The target is a DUF1801 domain-containing protein from Bacteroidota. Its site spans strands, loops and helices, mixing hydrophobic side chains with charged ones.

Target sequence: MKQVDAYFQQLTEPNKSCLLALQSIILQQDPDVTAEWKYAMPMYCYKGKMFCFIRVDSKSQLPYIGMVEGKRLNYPGLEQGDRARMKIMTFDPGADLPADVLHEMLNEALDFYRKGIIKIEKEKLNQHTRRAGKR

Starting minibinder, 78 residues: SLQRRNQKEAIASASRSIKRLAKKYGPKNPAVVELQASLKSIKDAFKNRTLSDDDIDEALMKLMDGIDNAGGYHAKDD

Backbone model:
Amino acid sequence: MKQVDAYFQQLTEPNKSCLLALQSIILQQDPDVTAEWKYAMPMYCYKGKMFCFIRVDSKSQLPYIGMVEGKRLNYPGLEQGDRARMKIMTFDPGADLPADVLHEMLNEALDFYRKGIIKIEKEKLNQHTRRAGKR
Amino acid sequence: SLQRRNQKEAIASASRSIKRLAKKYGPKNPAVVELQASLKSIKDAFKNRTLSDDDIDEALMKLMDGIDNAGGYHAKDD
């Protein structure tokens, strides 16, 4: 959490507001989505399993969302490139975010996790349980 | 710099993830060998500054993608 906050604080406008809006949209999708710091970027996890991430691309200076299970998703602007699984959607930070498209895409992606298509490590599930952890 | 500190942290995270894959699938597994080689290349470039900081970031993103793709938690893709 501290490192995610620090990441946003070092950003300049309009990228800062764009990424903060993206974070809000992501966190609103499900109470089991948490903001974490992994691979030195804001990583959003569903019950501890990596789900999506956001960043400013250092070369293009444009904000983007990365979908960890992007291979399973087909949306306008969501590009795989030379990636094996993940896909990236890049935004114009001066324009309104496509909130309806983002809501639809994020909810579809979360269903892969909710329905067990994407299996969550037993270790990650134990971190979310209320009972004393079994090894 | 903050960027380089973050890159060092990301390299450490990638190293731990690849070690887990090596334990699960064996150190001679072709995907593990390829990921280890990619990590070594990134570490060398980071240490020796033979790539720009932005190129290091991009390489780390591709490594993250490759590590996740090789993981055994994607049951339908296996």

All structures here are modeled, and every verdict on binding is computed from them, not measured. Each step makes substitutions in the best design so far. Residues belong to the binder unless marked as the target's.

## Step 1

What does Ala14Met + Asp65Val + Tyr73Arg do? Asp65 in helix 3 hydrogen-bonds to the backbone of target Ala84, Arg85 and Met86. Ala14 grazes target Tyr39, and Tyr73 has no steady partner.

Predicted binding is much weaker, with no reliable pose. Valine cannot accept those hydrogen bonds, a likely cause.

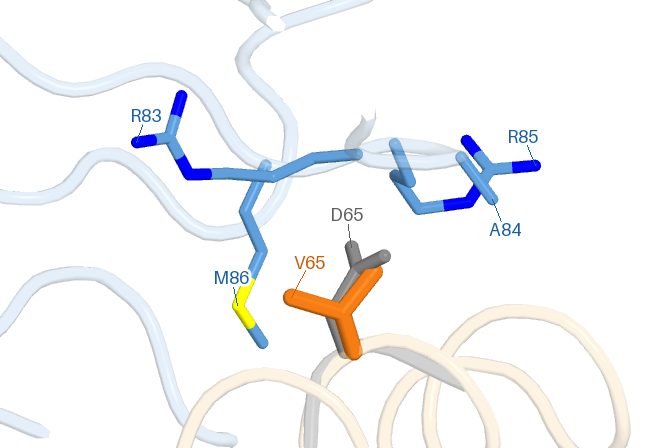
Asp65Val on the earlier pose beside target Arg83 to Met86, with the old side chain gray, the new one orange and target residues blue. In every panel, a dashed line is a polar contact in that particular model; the text goes by what most predictions agree on, which may be fewer bonds.

## Step 2

How does Gln3Lys + Tyr25Leu + Asp54Trp fare? Asp54 in helix 3 rests against target Ser58 and Lys59, Gln3 brushes that serine, and Tyr25 lies off the interface.

Predicted affinity increases greatly, and all three substitutions are kept. Trp54 covers the same pair and Lys3 hydrogen-bonds to target Ser58. Yet two salt bridges to target Lys59 disappear, so the contacts do not clearly explain the gain.

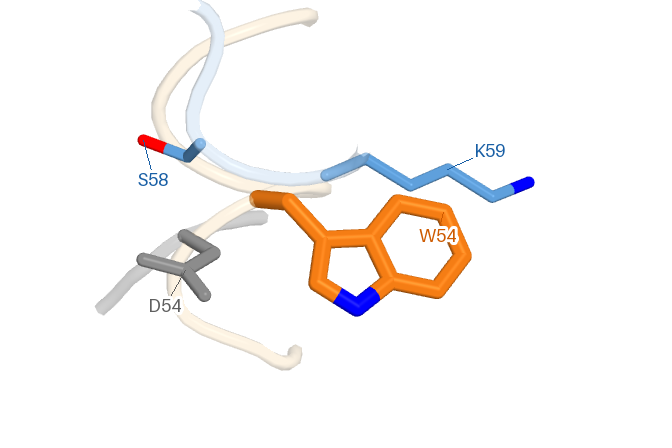
Asp54Trp beside target Ser58 and Lys59.

## Step 3

What follows from Trp54Phe + Asp57Tyr + Met61Phe in helix 3? Trp54 covers target Ser58 and Lys59, Asp57 pairs with target Arg55, and Met61 meets target Tyr64 and Ile88.

This is a far poorer predicted binder. Tyr57 loses the salt bridge, Phe54 retains only the lysine, and Phe61 makes glancing contacts, perhaps because a rigid ring fits less readily than methionine.

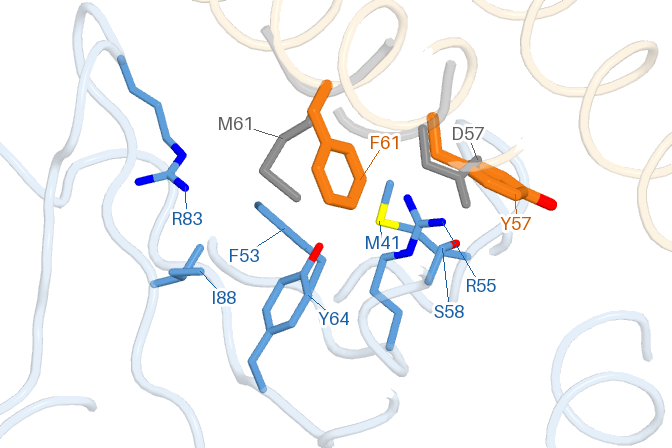
Met61Phe and Asp57Tyr among target residues including Met41, Phe53, Arg55 and Tyr64.

## Step 4

What about Lys3Trp + Ser13Trp + Asp65Leu? The old residues hydrogen-bond, respectively, to target Ser58, the backbone of target Tyr39 and the target loop around Arg85.

The set is predicted to destabilize the complex severely, and no dependable pose emerges. Replacing three hydrogen-bonding partners with hydrophobic bulk probably leaves polar target groups unsatisfied.

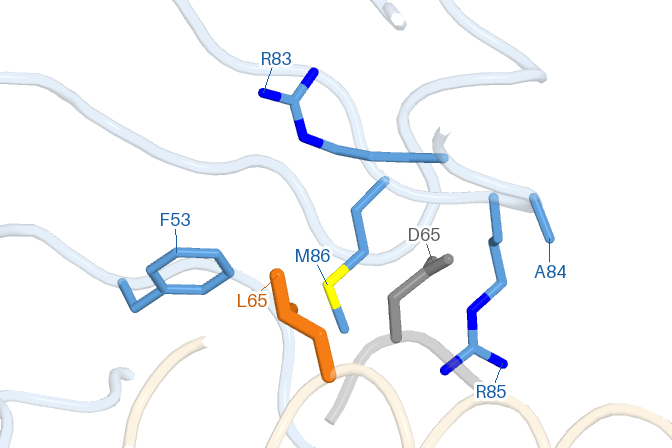
Asp65Leu with target Phe53 and Arg83 to Met86.

## Step 5

How does the interface take Leu2Phe + Glu9Ile + Met64Phe? Leu2 touches target Gln10, Glu9 hydrogen-bonds to target Gln3 and Trp37, and Met64 nestles among target Tyr39, Met41, Phe53 and Met86.

Predicted affinity decreases sharply. The binder shifts, Ile9 loses both hydrogen bonds, and Phe64 reaches only target Tyr39 and Met41. This patch may need methionine's flexible reach.

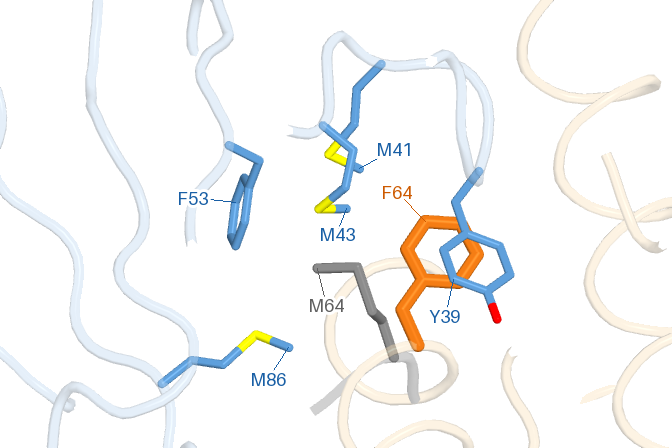
Met64Phe amid target Tyr39, Met41, Met43, Phe53 and Met86.

## Step 6

What comes of Ala10Ile + Ile67Leu + Asp77Tyr? Ala10 sits against target Tyr39, which Ile67 skims, while Asp77 in the tail pairs with target Arg72 and Arg85.

The combination is predicted to be very harmful, leaving no trustworthy pose. Isoleucine may crowd the target's ring, and tyrosine lacks the charge for those salt bridges.

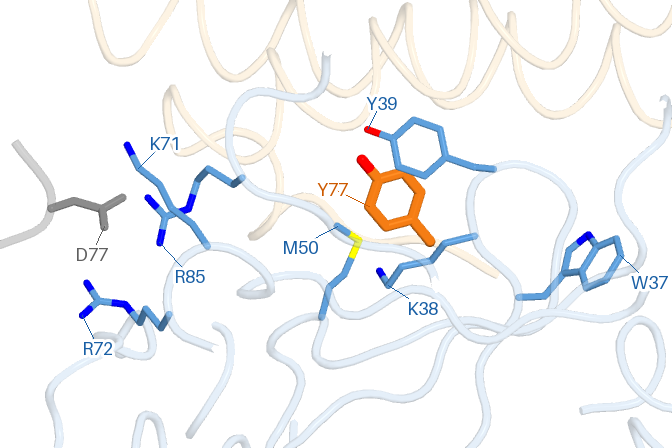
Asp77Tyr on the earlier pose, with target residues including Lys38, Arg72 and Arg85.

## Step 7

Where does Asn6Ile + Glu9Leu + Asp78Asn lead? In helix 1, Asn6 contacts target Ala40 and Glu9 bonds to target Gln3 and Trp37. Asp78 just reaches target Lys71.

Predicted binding is far weaker. In a shifted pose, Ile6 and Leu9 only graze target Ala40, and Asn78 is unengaged. Losing Glu9's hydrogen bonds is again a plausible cost.

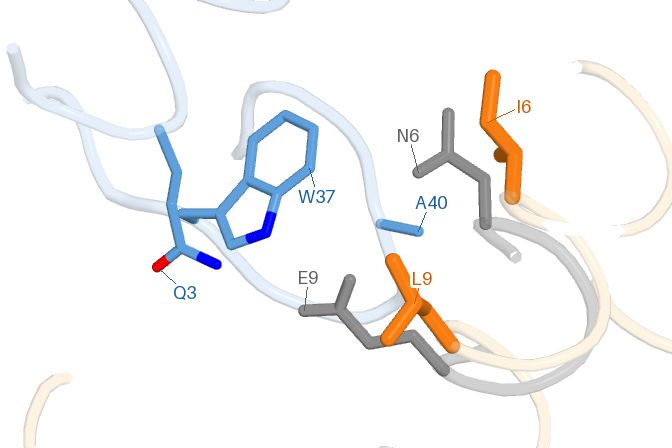
Glu9Leu and Asn6Ile near target Gln3, Trp37 and Ala40.

## Step 8

What is the effect of Ala14Met + Trp54Asp + His74Asn? Ala14 brushes target Tyr39, Trp54 lies on target Ser58 and Lys59, and His74 hydrogen-bonds to target Arg85.

Predicted affinity is about unchanged, and the substitutions are not kept. The pose moves and Asn74 loses contact, but Met14 settles against target Tyr39, Asp54 keeps both neighbors and the salt bridges to target Lys59 return. Gains and losses may cancel.

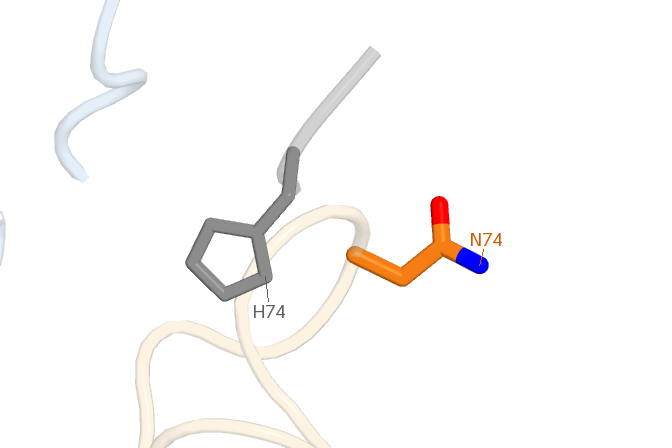
His74Asn, with the old binder laid onto the new pose.

## Step 9

How does Ala10Gly + Tyr73Phe + His74Phe compare? The old residues contact target Tyr39, Lys119 and Arg85, respectively.

The result is a much poorer predicted binder. Both phenylalanines find new partners around target Lys38, but the binder shifts and Met64 leaves target Met41. Gly10 makes only faint contact and may loosen helix 1.

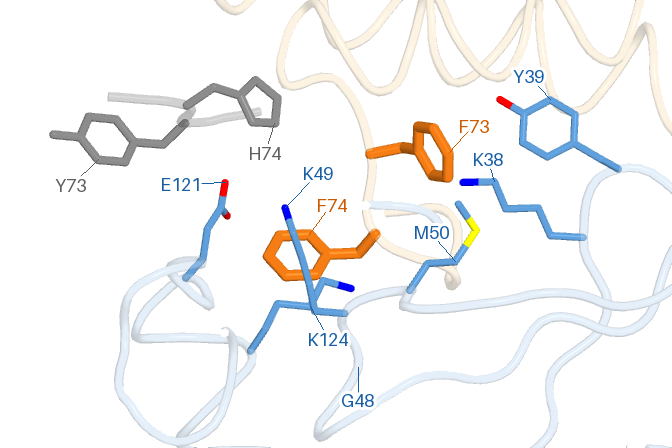
His74Phe and Tyr73Phe near target Lys38, Tyr39, Lys49 and Met50, with the old binder laid onto the new pose.

## Step 10

What happens with Asp57Leu + Ile67Ala + Asp77Glu? Asp57 engages target Arg55 and Ser58, Ile67 skims target Tyr39, and Asp77 bridges target Arg72 and Arg85.

Predicted affinity decreases steeply, and the binder cannot be placed with confidence. Leucine offers the target's Arg55 no opposite charge, which may contribute.

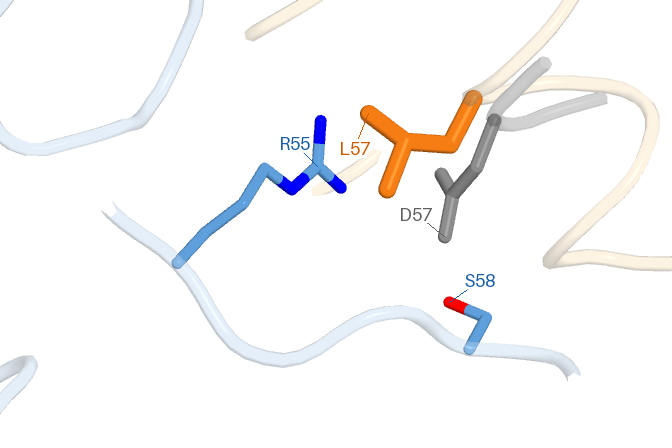
Asp57Leu on the earlier pose, beside target Arg55 and Ser58.

## Step 11

What does Ser17Ile + Lys24Ala + Trp54Ser bring? Ser17 hydrogen-bonds to target Tyr39, Lys24 pairs with target Glu121, and Trp54 covers target Ser58 and Lys59.

The set is predicted to be harmless but offers no clear gain, so it is not kept. Ser54 and Ala24 make little contact, while Ile17 and Ile67 lean on target Tyr39 in a shifted pose, possibly compensating. Trp54 again appears dispensable.

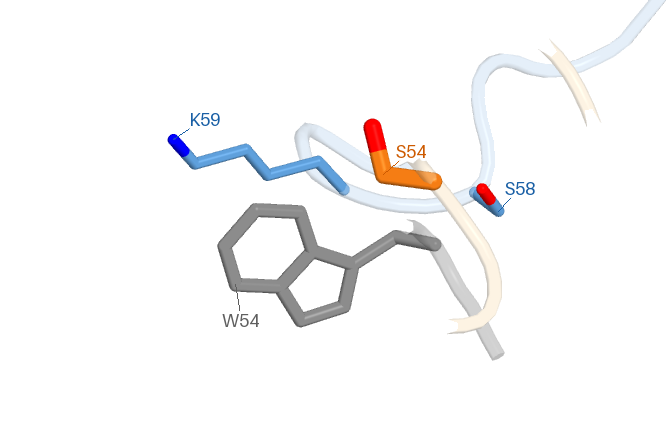
Trp54Ser beside target Ser58 and Lys59.

## Step 12

How do the charge changes in Lys24Glu + Glu58Gln + His74Asp play out? Lys24 pairs with target Glu121, Glu58 sits near target Asp57 and Asp82, and His74 bonds to target Arg85.

Predicted binding is stronger, making this the best design so far. Glu24 has no steady partner, and Gln58 and Asp74 touch only lightly. Neutral glutamine plausibly relieves repulsion between acids, and the shifted pose adds hydrogen bonds from Asn6 and Ser13 to target Ala40 and Lys38.

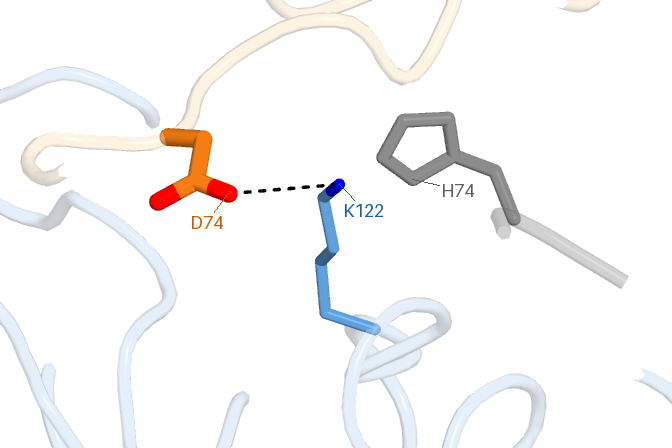
His74Asp near target Lys122, with the old binder laid onto the new pose.

## Step 13

What results from Trp54Asp + Met64Leu + Asn69Asp? Trp54 contacts target Asp57 to Lys59, Met64 fills its hydrophobic patch, and Asn69 grazes target Arg85.

Together they are predicted to destabilize the complex greatly. The pose shifts, and although Asp69 gains a salt bridge to target Arg85, Leu64 misses target Met41 and Phe53. Branched leucine may be too short.

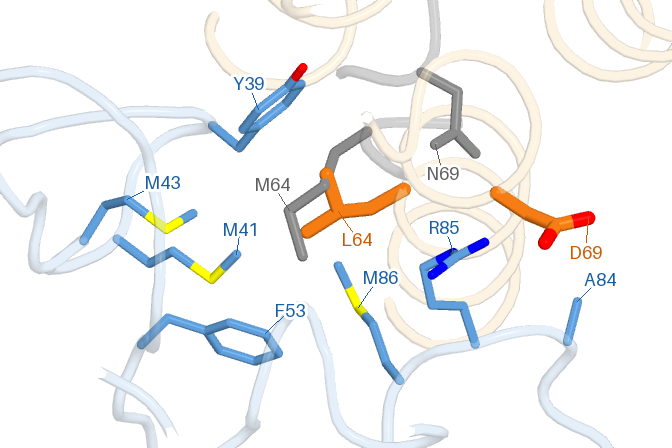
Met64Leu and Asn69Asp with target residues including Met41, Phe53 and Arg85.

## Step 14

And Ala14Phe + Asp68Val + Asn69Asp? Ala14 rests on target Tyr39, Asp68 pairs with target Lys49 and Arg85, and Asn69 brushes that arginine.

The trio is predicted to be helpful and is carried forward. As the pose adjusts, Phe14 lies against target Tyr39, Val68 meets the target's Val68, Arg85 and Met86, and Asp69 takes over the arginine salt bridge. Adding hydrophobic contact while preserving that charge pair may explain the gain.

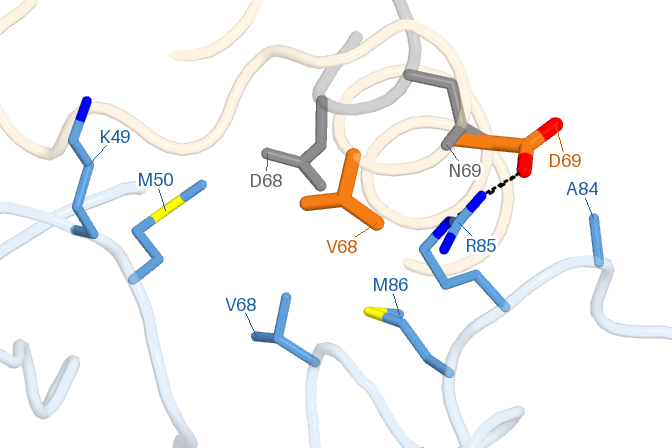
Asp68Val and Asn69Asp with target residues including Lys49, Val68, Arg85 and Met86.

## Step 15

How does Phe14Thr + Gly71Tyr + Asp77Glu perform? Phe14 lies against target Tyr39, Gly71 skims target Lys122 and Leu125, and Asp77 now pairs with target Lys38.

It gives a far poorer predicted binder. Thr14 still touches target Tyr39, but neither Tyr71 nor Glu77 holds a steady contact. The longer acid may misplace its charge.

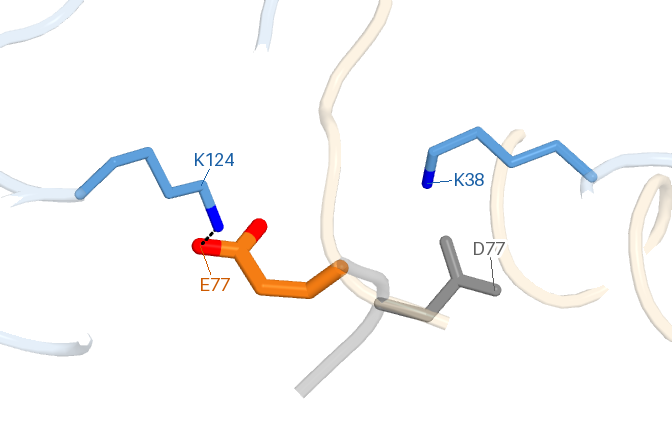
Asp77Glu near target Lys38 and Lys124.

## Step 16

What does Asp53Tyr + Met61Ser + Asp77Glu do? Asp53 grazes target Ser58, Met61 presses against target Met41, Phe53 and Arg55, and Asp77 pairs with target Lys38.

Predicted binding is much weaker. Tyr53 settles on target Ser58 in a shifted pose, but Glu77 again lacks the salt bridge, and small, polar Ser61 probably leaves hydrophobic surface uncovered.

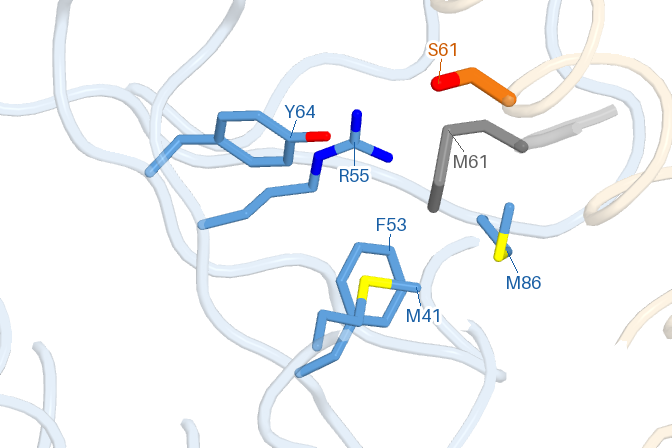
Met61Ser among target Met41, Phe53, Arg55, Tyr64 and Met86.

## What this target wants

The best design overall combines steps 2, 12 and 14. It is a far better predicted binder than the start, with a confidently modeled interface.

Final sequence: SLKRRNQKEAIASFSRSIKRLAKELGPKNPAVVELQASLKSIKDAFKNRTLSDWDIDQALMKLMDGIVDAGGYDAKDD

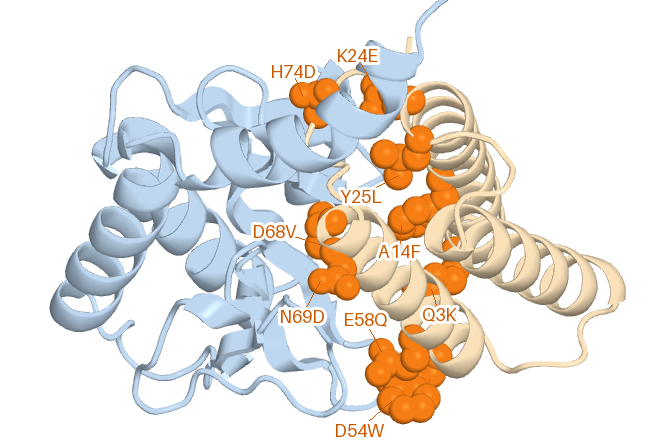
The final complex, with the target pale blue, the binder pale orange and side chains that differ from the start as orange spheres.

Since substitutions come in threes, each position's role is an inference. In helix 3, the predictions favor flexible methionines at 61 and 64 over target Met41 and Phe53. Around them, they favor Asp57 facing target Arg55 and Asp65 accepting backbone hydrogen bonds from target Ala84 to Met86. Neutral Gln58 near the target's acids also appears useful, as does hydrophobic Val68 alongside Asp69, which pairs with target Arg85.

Elsewhere, the predictions favor hydrogen-bonding Glu9 at target Trp37, small Ala10 and Ser13 with Phe14 around target Tyr39, and a short acid at 77 near target Lys38. Position 54 can tolerate varied side chains. The models argue against hydrophobic replacements at 9, 57 and 65, against exchanging either methionine or Ala10, and against lengthening Asp77.